User: How can a small binder grip a surface that mixes greasy helix faces with charged side chains and exposed loop backbone? My target is a Peptidase MA-like domain-containing protein from Desulfuromonas.

Target: MMRAARLALATLLCVALATNAFGLELKTRFATVEYERPEDLRTFNKKLRLGSFSFLFGKRNQLTVEEEVGSKVDKLNGRVQEILEMFPRRLRYKIVLVPSRGEVQQVYRRQYGTNVDFIAFYAPETDTVYVSVSDIKLTVLAHELAHVVINHYFENAPPVKIHEVLAQYVEAQMEL

Starting minibinder: MERFKFKSEEERKIFIDLFSEAMEKYRELASDIEDSEEQEKMFKDYFETPLEYIDEGSIEEFKEFLK

Here is the predicted structure of the unmutated complex.
Amino acid sequence: MMRAARLALATLLCVALATNAFGLELKTRFATVEYERPEDLRTFNKKLRLGSFSFLFGKRNQLTVEEEVGSKVDKLNGRVQEILEMFPRRLRYKIVLVPSRGEVQQVYRRQYGTNVDFIAFYAPETDTVYVSVSDIKLTVLAHELAHVVINHYFENAPPVKIHEVLAQYVEAQMEL
Amino acid sequence: MERFKFKSEEERKIFIDLFSEAMEKYRELASDIEDSEEQEKMFKDYFETPLEYIDEGSIEEFKEFLK
Repeated sequence: MMRAARLALATLLCVALATNAFGLELKTRFATVEYERPEDLRTFNKKLRLGSFSFLFGKRNQLTVEEEVGSKVDKLNGRVQEILEMFPRRLRYKIVLVPSRGEVQQVYRRQYGTNVDFIAFYAPETDTVYVSVSDIKLTVLAHELAHVVINHYFENAPPVKIHEVLAQYVEAQMEL
Repeated sequence: MERFKFKSEEERKIFIDLFSEAMEKYRELASDIEDSEEQEKMFKDYFETPLEYIDEGSIEEFKEFLK
């Protein structure tokens, strides 16, 4: 009796821990968006206000949060490609949503060994854009998507300085 | 590494406007190029000089390049 009860308890605990370890994933045409909680995706969606582009999405109440995020991210990427006139074939990349700027800074420090004040950044080594959902803005995401597009367009990536000038050019065009 | 930053917001606005003009001229020059390897080479060749001017802060040289 007591041995069977302890085994059953241990089995339930292992199942509960396993289910809590899984992240969530949204696949779009260009991106895989990874996030831990549904509210992170909802917050991300709210921060991506397209302004003058809102007419491209139609009525918001006809889309799920997942559909809306996927449409926004892919249309923003498409706009970045148009601004740069760079059209990579078979573009796939990852977006990882984290709750805050502090977690973005921790990821950056672990990967590059320095402290930064970024709310988002692109890591070409893993083809991943890290995003603080509490701080993100459309122009900041467009800046990082410029790095994604440039990295996928050129076989031999240009110097980091060229990347940054192009990304700032994209920001300026988005603000028009 | 840290991101490239212009010396001031004023310098950034000037150079980004010049870079936008360069992009317009580049697009006209490259409008007939459809091969992706040729597009990559022409882009890098065209922008090598403007990016040196940005790095140096050479506003008047960049303006002359655009003429």

Model: It has to bury nonpolar surface while giving polar groups partners. Nothing here has been made or tested; structures and binding effects alike are predictions. Residues numbered up to 67 below are the binder's, and higher ones the target's. Each mutant is compared with the template, the best design so far.

User: Ile16, in the first helix, rests on the target's Gln168 and Tyr169. Does Ile16 to Phe improve binding, or is it a liability?

Model: Neither; it's predicted to be neutral, so the template stays. The ring also reaches Ala172, but the binder's N-terminal loop trades contacts, perhaps offsetting that gain.

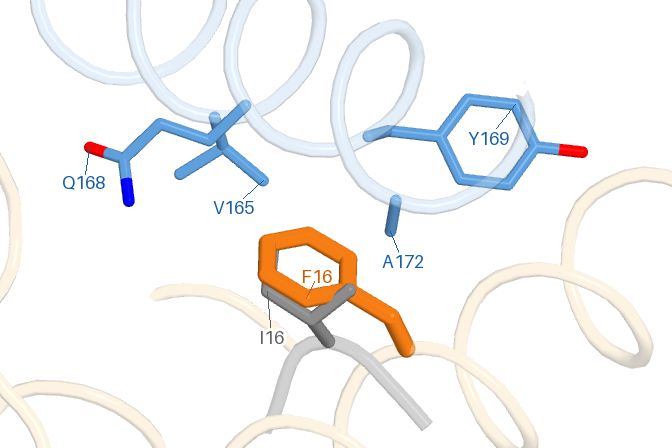
Ile16 to Phe near Gln168, Tyr169 and Ala172, with the old side chain gray, the new orange and target residues blue. Each close-up shows one of several predicted models, with close polar atoms joined by dashes; the text goes by what most predictions agree on, which may be fewer bonds.

User: In that loop, Arg3 forms salt bridges with Glu144 and Glu164, and Phe6 touches Gln168. Ile54, in the second helix, touches Val165. Can I order Arg3 to Tyr, Phe6 to Leu and Ile54 to Leu without losing binding?

Model: No, binding likely drops sharply. No reliable complex emerges. Losing arginine's charge may matter, but the replacements aren't separated.

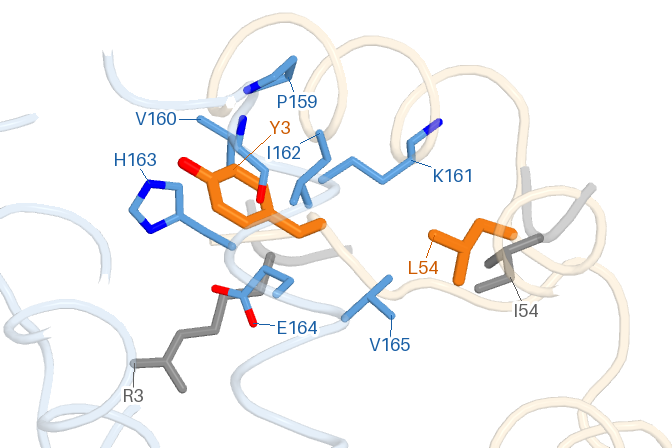
Arg3 to Tyr and Ile54 to Leu, overlaid on the template's pose near Glu164 and Val165.

User: Met1 hydrogen-bonds to Tyr108, Arg27 pairs with Glu85, and Glu40 contacts Phe154 and Glu155's backbone. Predict the outcome of Met1 to Tyr, Arg27 to Tyr and Glu40 to Lys.

Model: Complex formation is predicted to be disfavoured. Tyr1 only grazes the target, Tyr27 lacks the salt bridge, and Lys40 shifts toward Tyr153. Any could contribute.

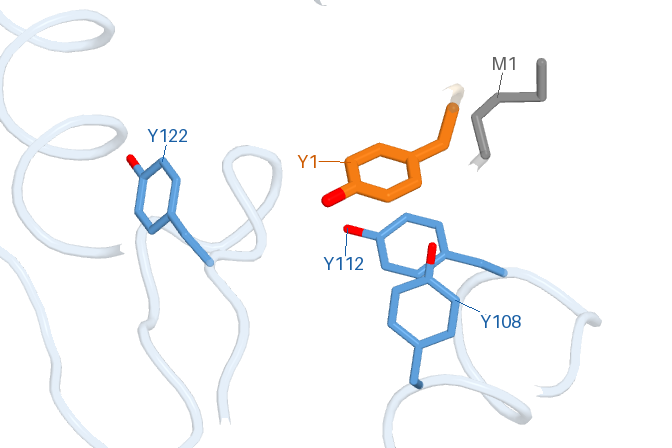
Met1 to Tyr near Tyr108, Tyr112 and Tyr122.

User: Is Glu40 to Tyr alone, at that Phe154 contact, harmful or helpful?

Model: Harmful, in the prediction. Tyrosine spreads along the target loop to Pro158, but Phe4, Ile16 and Lys44 lose contacts, suggesting its bulk unsettles the fit.

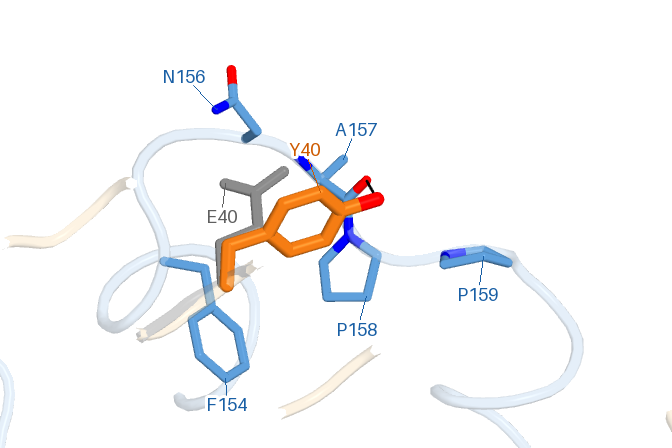
Glu40 to Tyr near Phe154 and Pro158, with the template overlaid on the mutant's pose.

User: Besides its salt bridges, Arg3 touches Phe118 and Ala120's backbone. Any binding benefit from Arg3 to Asn?

Model: None; it's a large predicted liability. Asparagine merely brushes Phe118, probably being too short, and lacking the charge, to engage the glutamates.

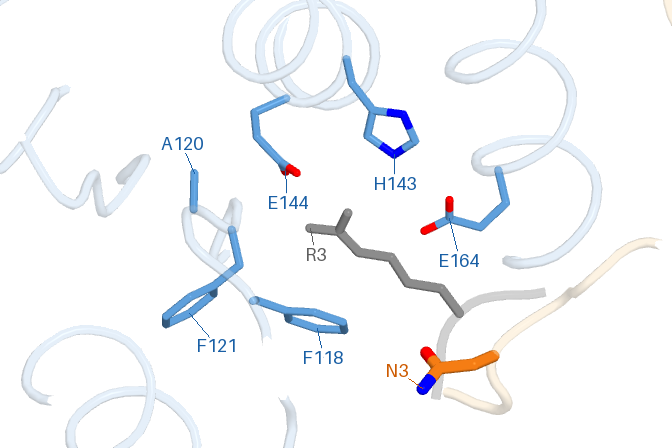
Arg3 to Asn near Phe118, Glu144 and Glu164.

User: Ser20 and Met23 lie against Tyr169, Ser20 also bonds to Gln173, and Gln39 skims Tyr153. Do Ser20 to Leu, Met23 to Tyr and Gln39 to Val improve binding or hinder it?

Model: They're predicted to hinder it severely, leaving no dependable pose. Crowding around Tyr169 is one possible cause.

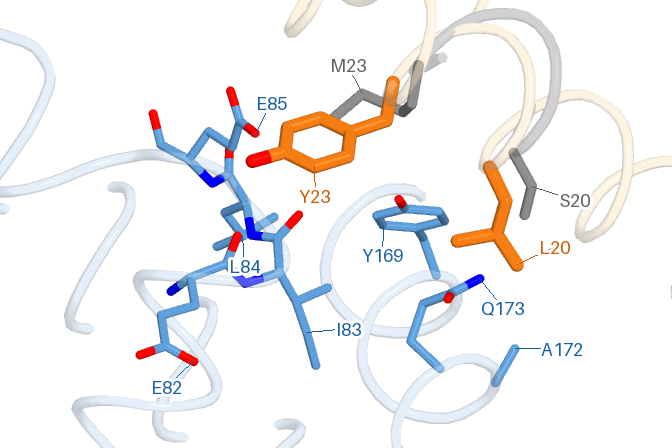
Ser20 to Leu and Met23 to Tyr, overlaid on the template's pose near Leu84 and Tyr169.

User: In the second helix, Lys44 touches Phe154 and Asn156's backbone, while Asp55 pairs with Lys161. Can I safely order Lys44 to Phe with Asp55 to Glu?

Model: Yes, binding should improve, and this mutant becomes the template. Phe44 lies against Phe154, Pro158 and Pro159, Glu55 keeps the salt bridge, and Glu40 gains hydrogen bonds to Asn156. Aromatic rings suit proline surfaces, though either replacement could be responsible.

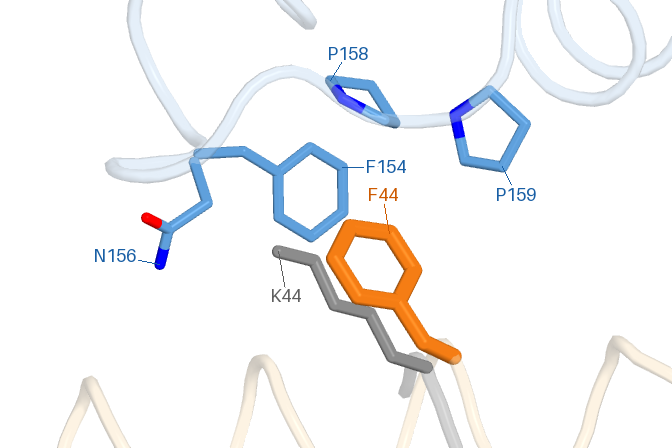
Lys44 to Phe near Phe154, Pro158 and Pro159.

User: Phe4 now touches Glu164 and bonds through its backbone to Gln168, Lys5 has no lasting contact, and Ser20 still meets Tyr169 and Gln173. Predict the outcome of Phe4 to Ile, Lys5 to Glu and Ser20 to Gly.

Model: Complex formation is predicted to be favoured, and all three enter the template. Ile4 keeps the backbone bond and packs against Val165, Glu5 stays free, and Gly20 hardly meets Tyr169. Arg3 switches from Glu144 to Glu171, and Arg12 pairs with Glu175. The binder may sit better, but no single replacement can be credited.

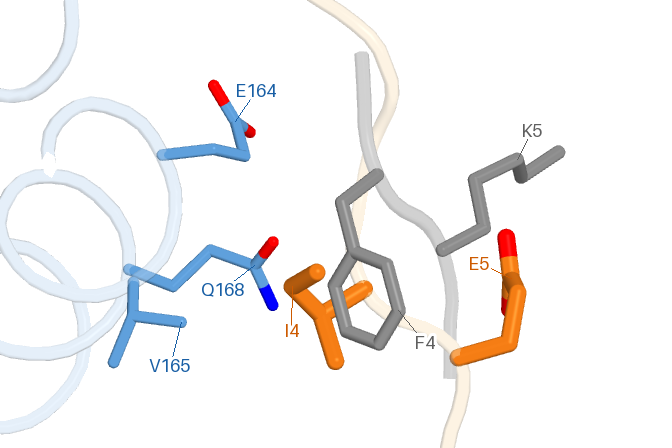
Phe4 to Ile and Lys5 to Glu near Glu164, Val165 and Gln168.

User: Phe44 covers Phe154 and both prolines. Is Phe44 to Leu harmful or helpful?

Model: Very harmful, as modelled. Leucine retains only Pro158, and Glu40 loses a bond to Asn156. This patch seems to need a broad ring more than hydrophobicity alone.

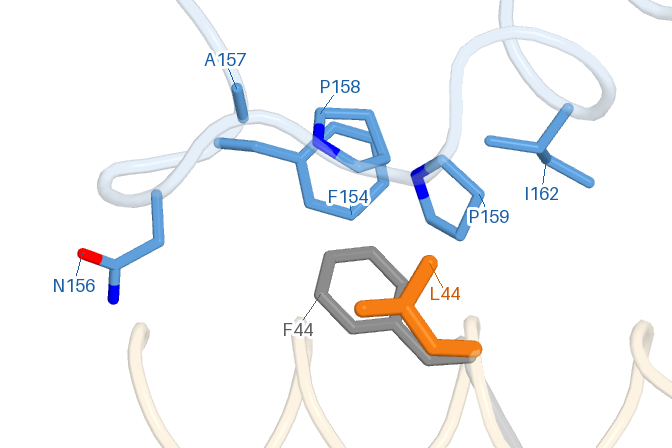
Phe44 to Leu near Phe154, Pro158 and Pro159.

User: In this template, Ile16 touches Tyr169 and Ala172. Any benefit from Ile16 to Phe here?

Model: Yes, a predicted benefit, so it joins the template. The ring spans Val165, Gln168, Tyr169 and Ala172, while Met23 gains Leu84. The same replacement was neutral earlier, so the intervening changes apparently let it pay off.

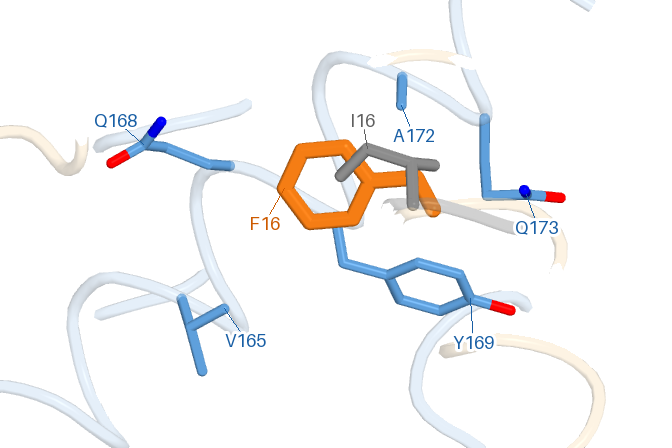
Ile16 to Phe near Val165, Gln168, Tyr169 and Ala172.

User: Ile4 contacts Val165 and Gln168. Does Ile4 to Tyr improve binding, or is it a liability?

Model: Neither, by prediction; Ile4 stays. Tyrosine adds Glu164 and keeps the backbone bond to Gln168, which may matter more than side-chain size.

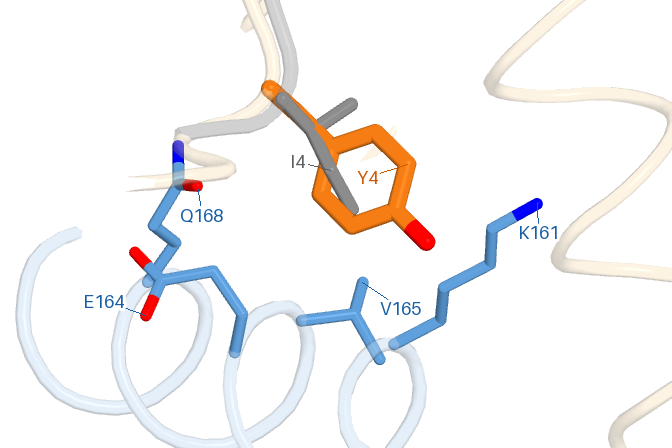
Ile4 to Tyr near Glu164, Val165 and Gln168.

User: Phe16 stretches from Val165 to Ala172, and Glu55 pairs with Lys161. Can I order Phe16 to Ile with Glu55 to Asp without losing binding?

Model: No, binding likely drops. Asp55 keeps the salt bridge, whereas Ile16 touches only Tyr169. Given the earlier single replacement, losing the ring is the likelier cause.

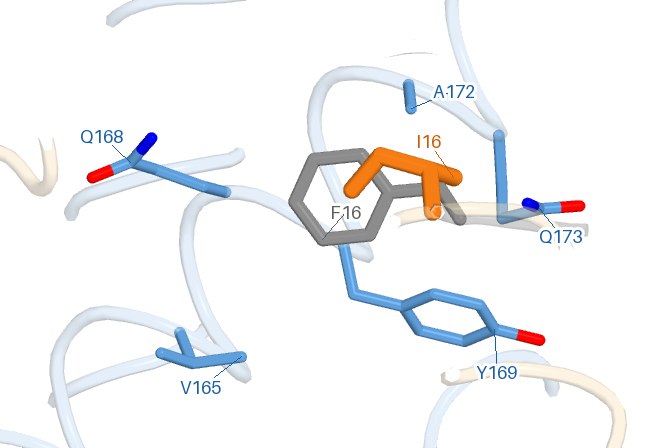
Phe16 to Ile near Val165, Tyr169 and Ala172.

User: Met23 nestles among Leu84, Leu166 and Tyr169. Predict the outcome of Met23 to Gln.

Model: Complex formation is predicted to be disfavoured. Glutamine keeps only Tyr169; its polar amide presumably suits the leucines poorly.

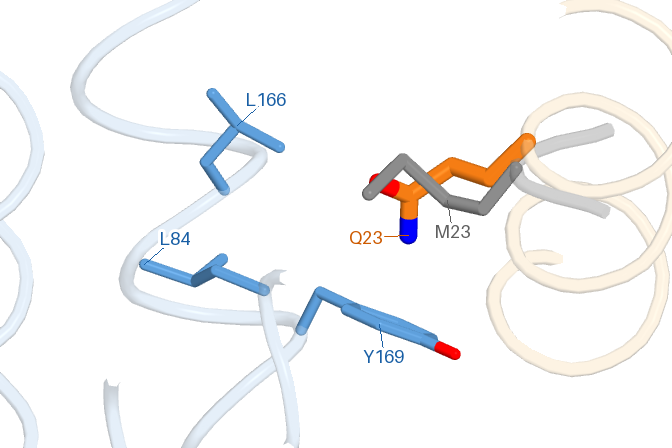
Met23 to Gln near Leu84, Leu166 and Tyr169.

User: Asp17 and Thr49 make no stable target contact, and Phe47 grazes Ile162. Are Asp17 to Glu, Phe47 to Leu and Thr49 to Asp harmful or helpful?

Model: Harmful, computationally. Leu47 packs against Ile162 and the other two stay free, while Met23 and Glu40 each lose a contact. The replacements' own contacts don't explain the decline.

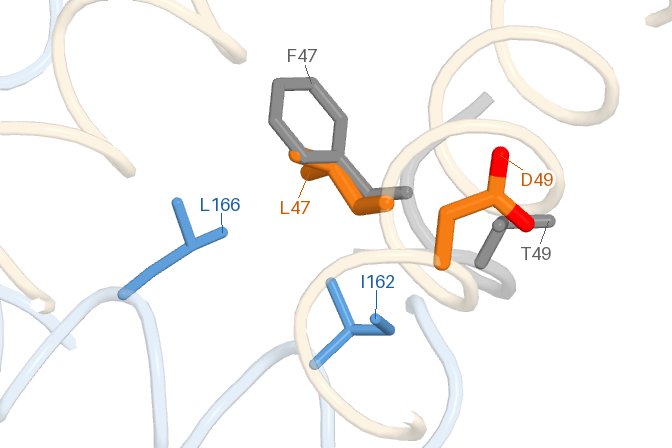
Phe47 to Leu and Thr49 to Asp, shown with Ile162 and Leu166.

User: Glu2 brushes Glu164, Arg3 pairs with Glu171, and Phe43 sits among Met86, Phe154 and Leu166. Any benefit from Glu2 to Arg, Arg3 to Lys and Phe43 to Leu?

Model: None; a large loss is predicted. Arg2 only skims the surface, Lys3 lacks the salt bridge, and Leu43 keeps just Phe154. Lost pairing and lost packing may both contribute.

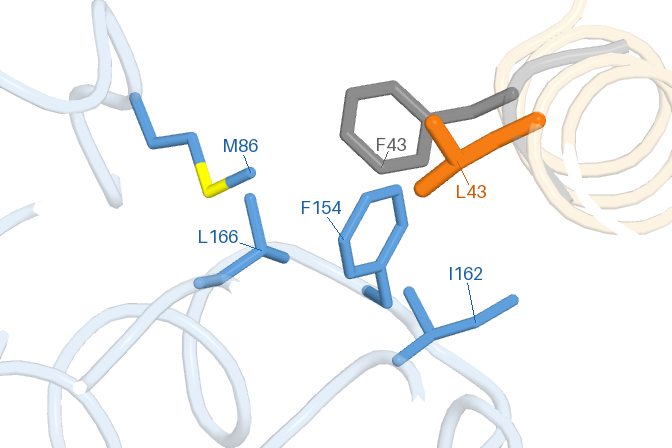
Phe43 to Leu near Met86, Phe154 and Leu166.

User: Phe19 covers Val165, Leu166 and Tyr169, Met23 reaches Leu84, and Leu51 touches Lys161 and Val165. Do Phe19 to Ser, Met23 to Ile and Leu51 to Gln improve binding or hinder it?

Model: They're expected to hinder it badly, with no credible pose. Polar groups facing the greasy helix are a plausible cause, though blame can't be apportioned.

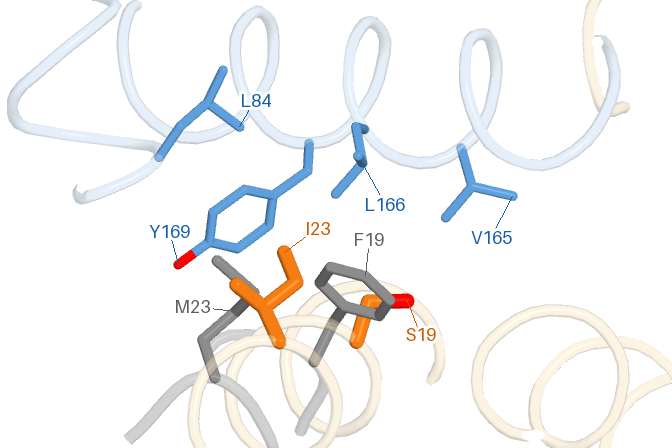
Phe19 to Ser and Met23 to Ile, overlaid on the template's pose near Val165, Leu166 and Tyr169.

User: Which design is best overall?

Model: The template carrying Ile4, Glu5, Phe16, Gly20, Phe44 and Glu55, predicted to bind far better than the start.

Final sequence: MERIEFKSEEERKIFFDLFGEAMEKYRELASDIEDSEEQEKMFFDYFETPLEYIEEGSIEEFKEFLK

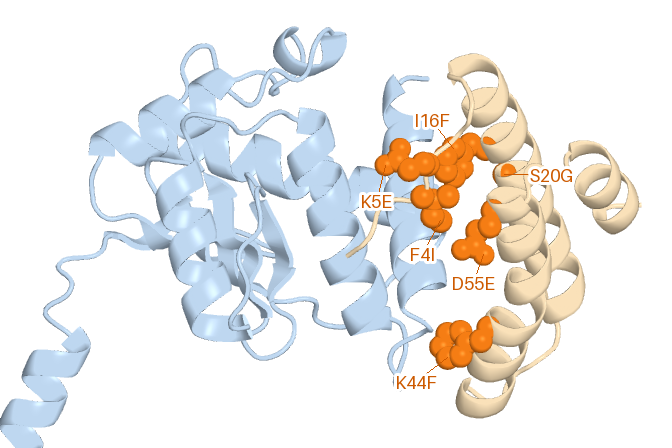
The final complex, with the target pale blue, the binder pale orange and side chains changed from the start as orange spheres.

User: What does this target want from a binder?

Model: The predictions favor nonpolar cover for its helix from Val165 to Ala172, with Phe16 and flexible Met23, and an aromatic ring at 44 against Phe154, Pro158 and Pro159. Phe19, Phe43 and Leu51 complete that surface, though they were changed only in combination.

Around it, they favor Arg3 reaching a target glutamate, Glu40 hydrogen-bonding to the loop at Asn156, and an acid at 55 facing Lys161. Position 4 accepts isoleucine or tyrosine. They argue against shrinking the ring at 16 or 44, making 23 polar, putting tyrosine at 40, or giving up arginine at 3.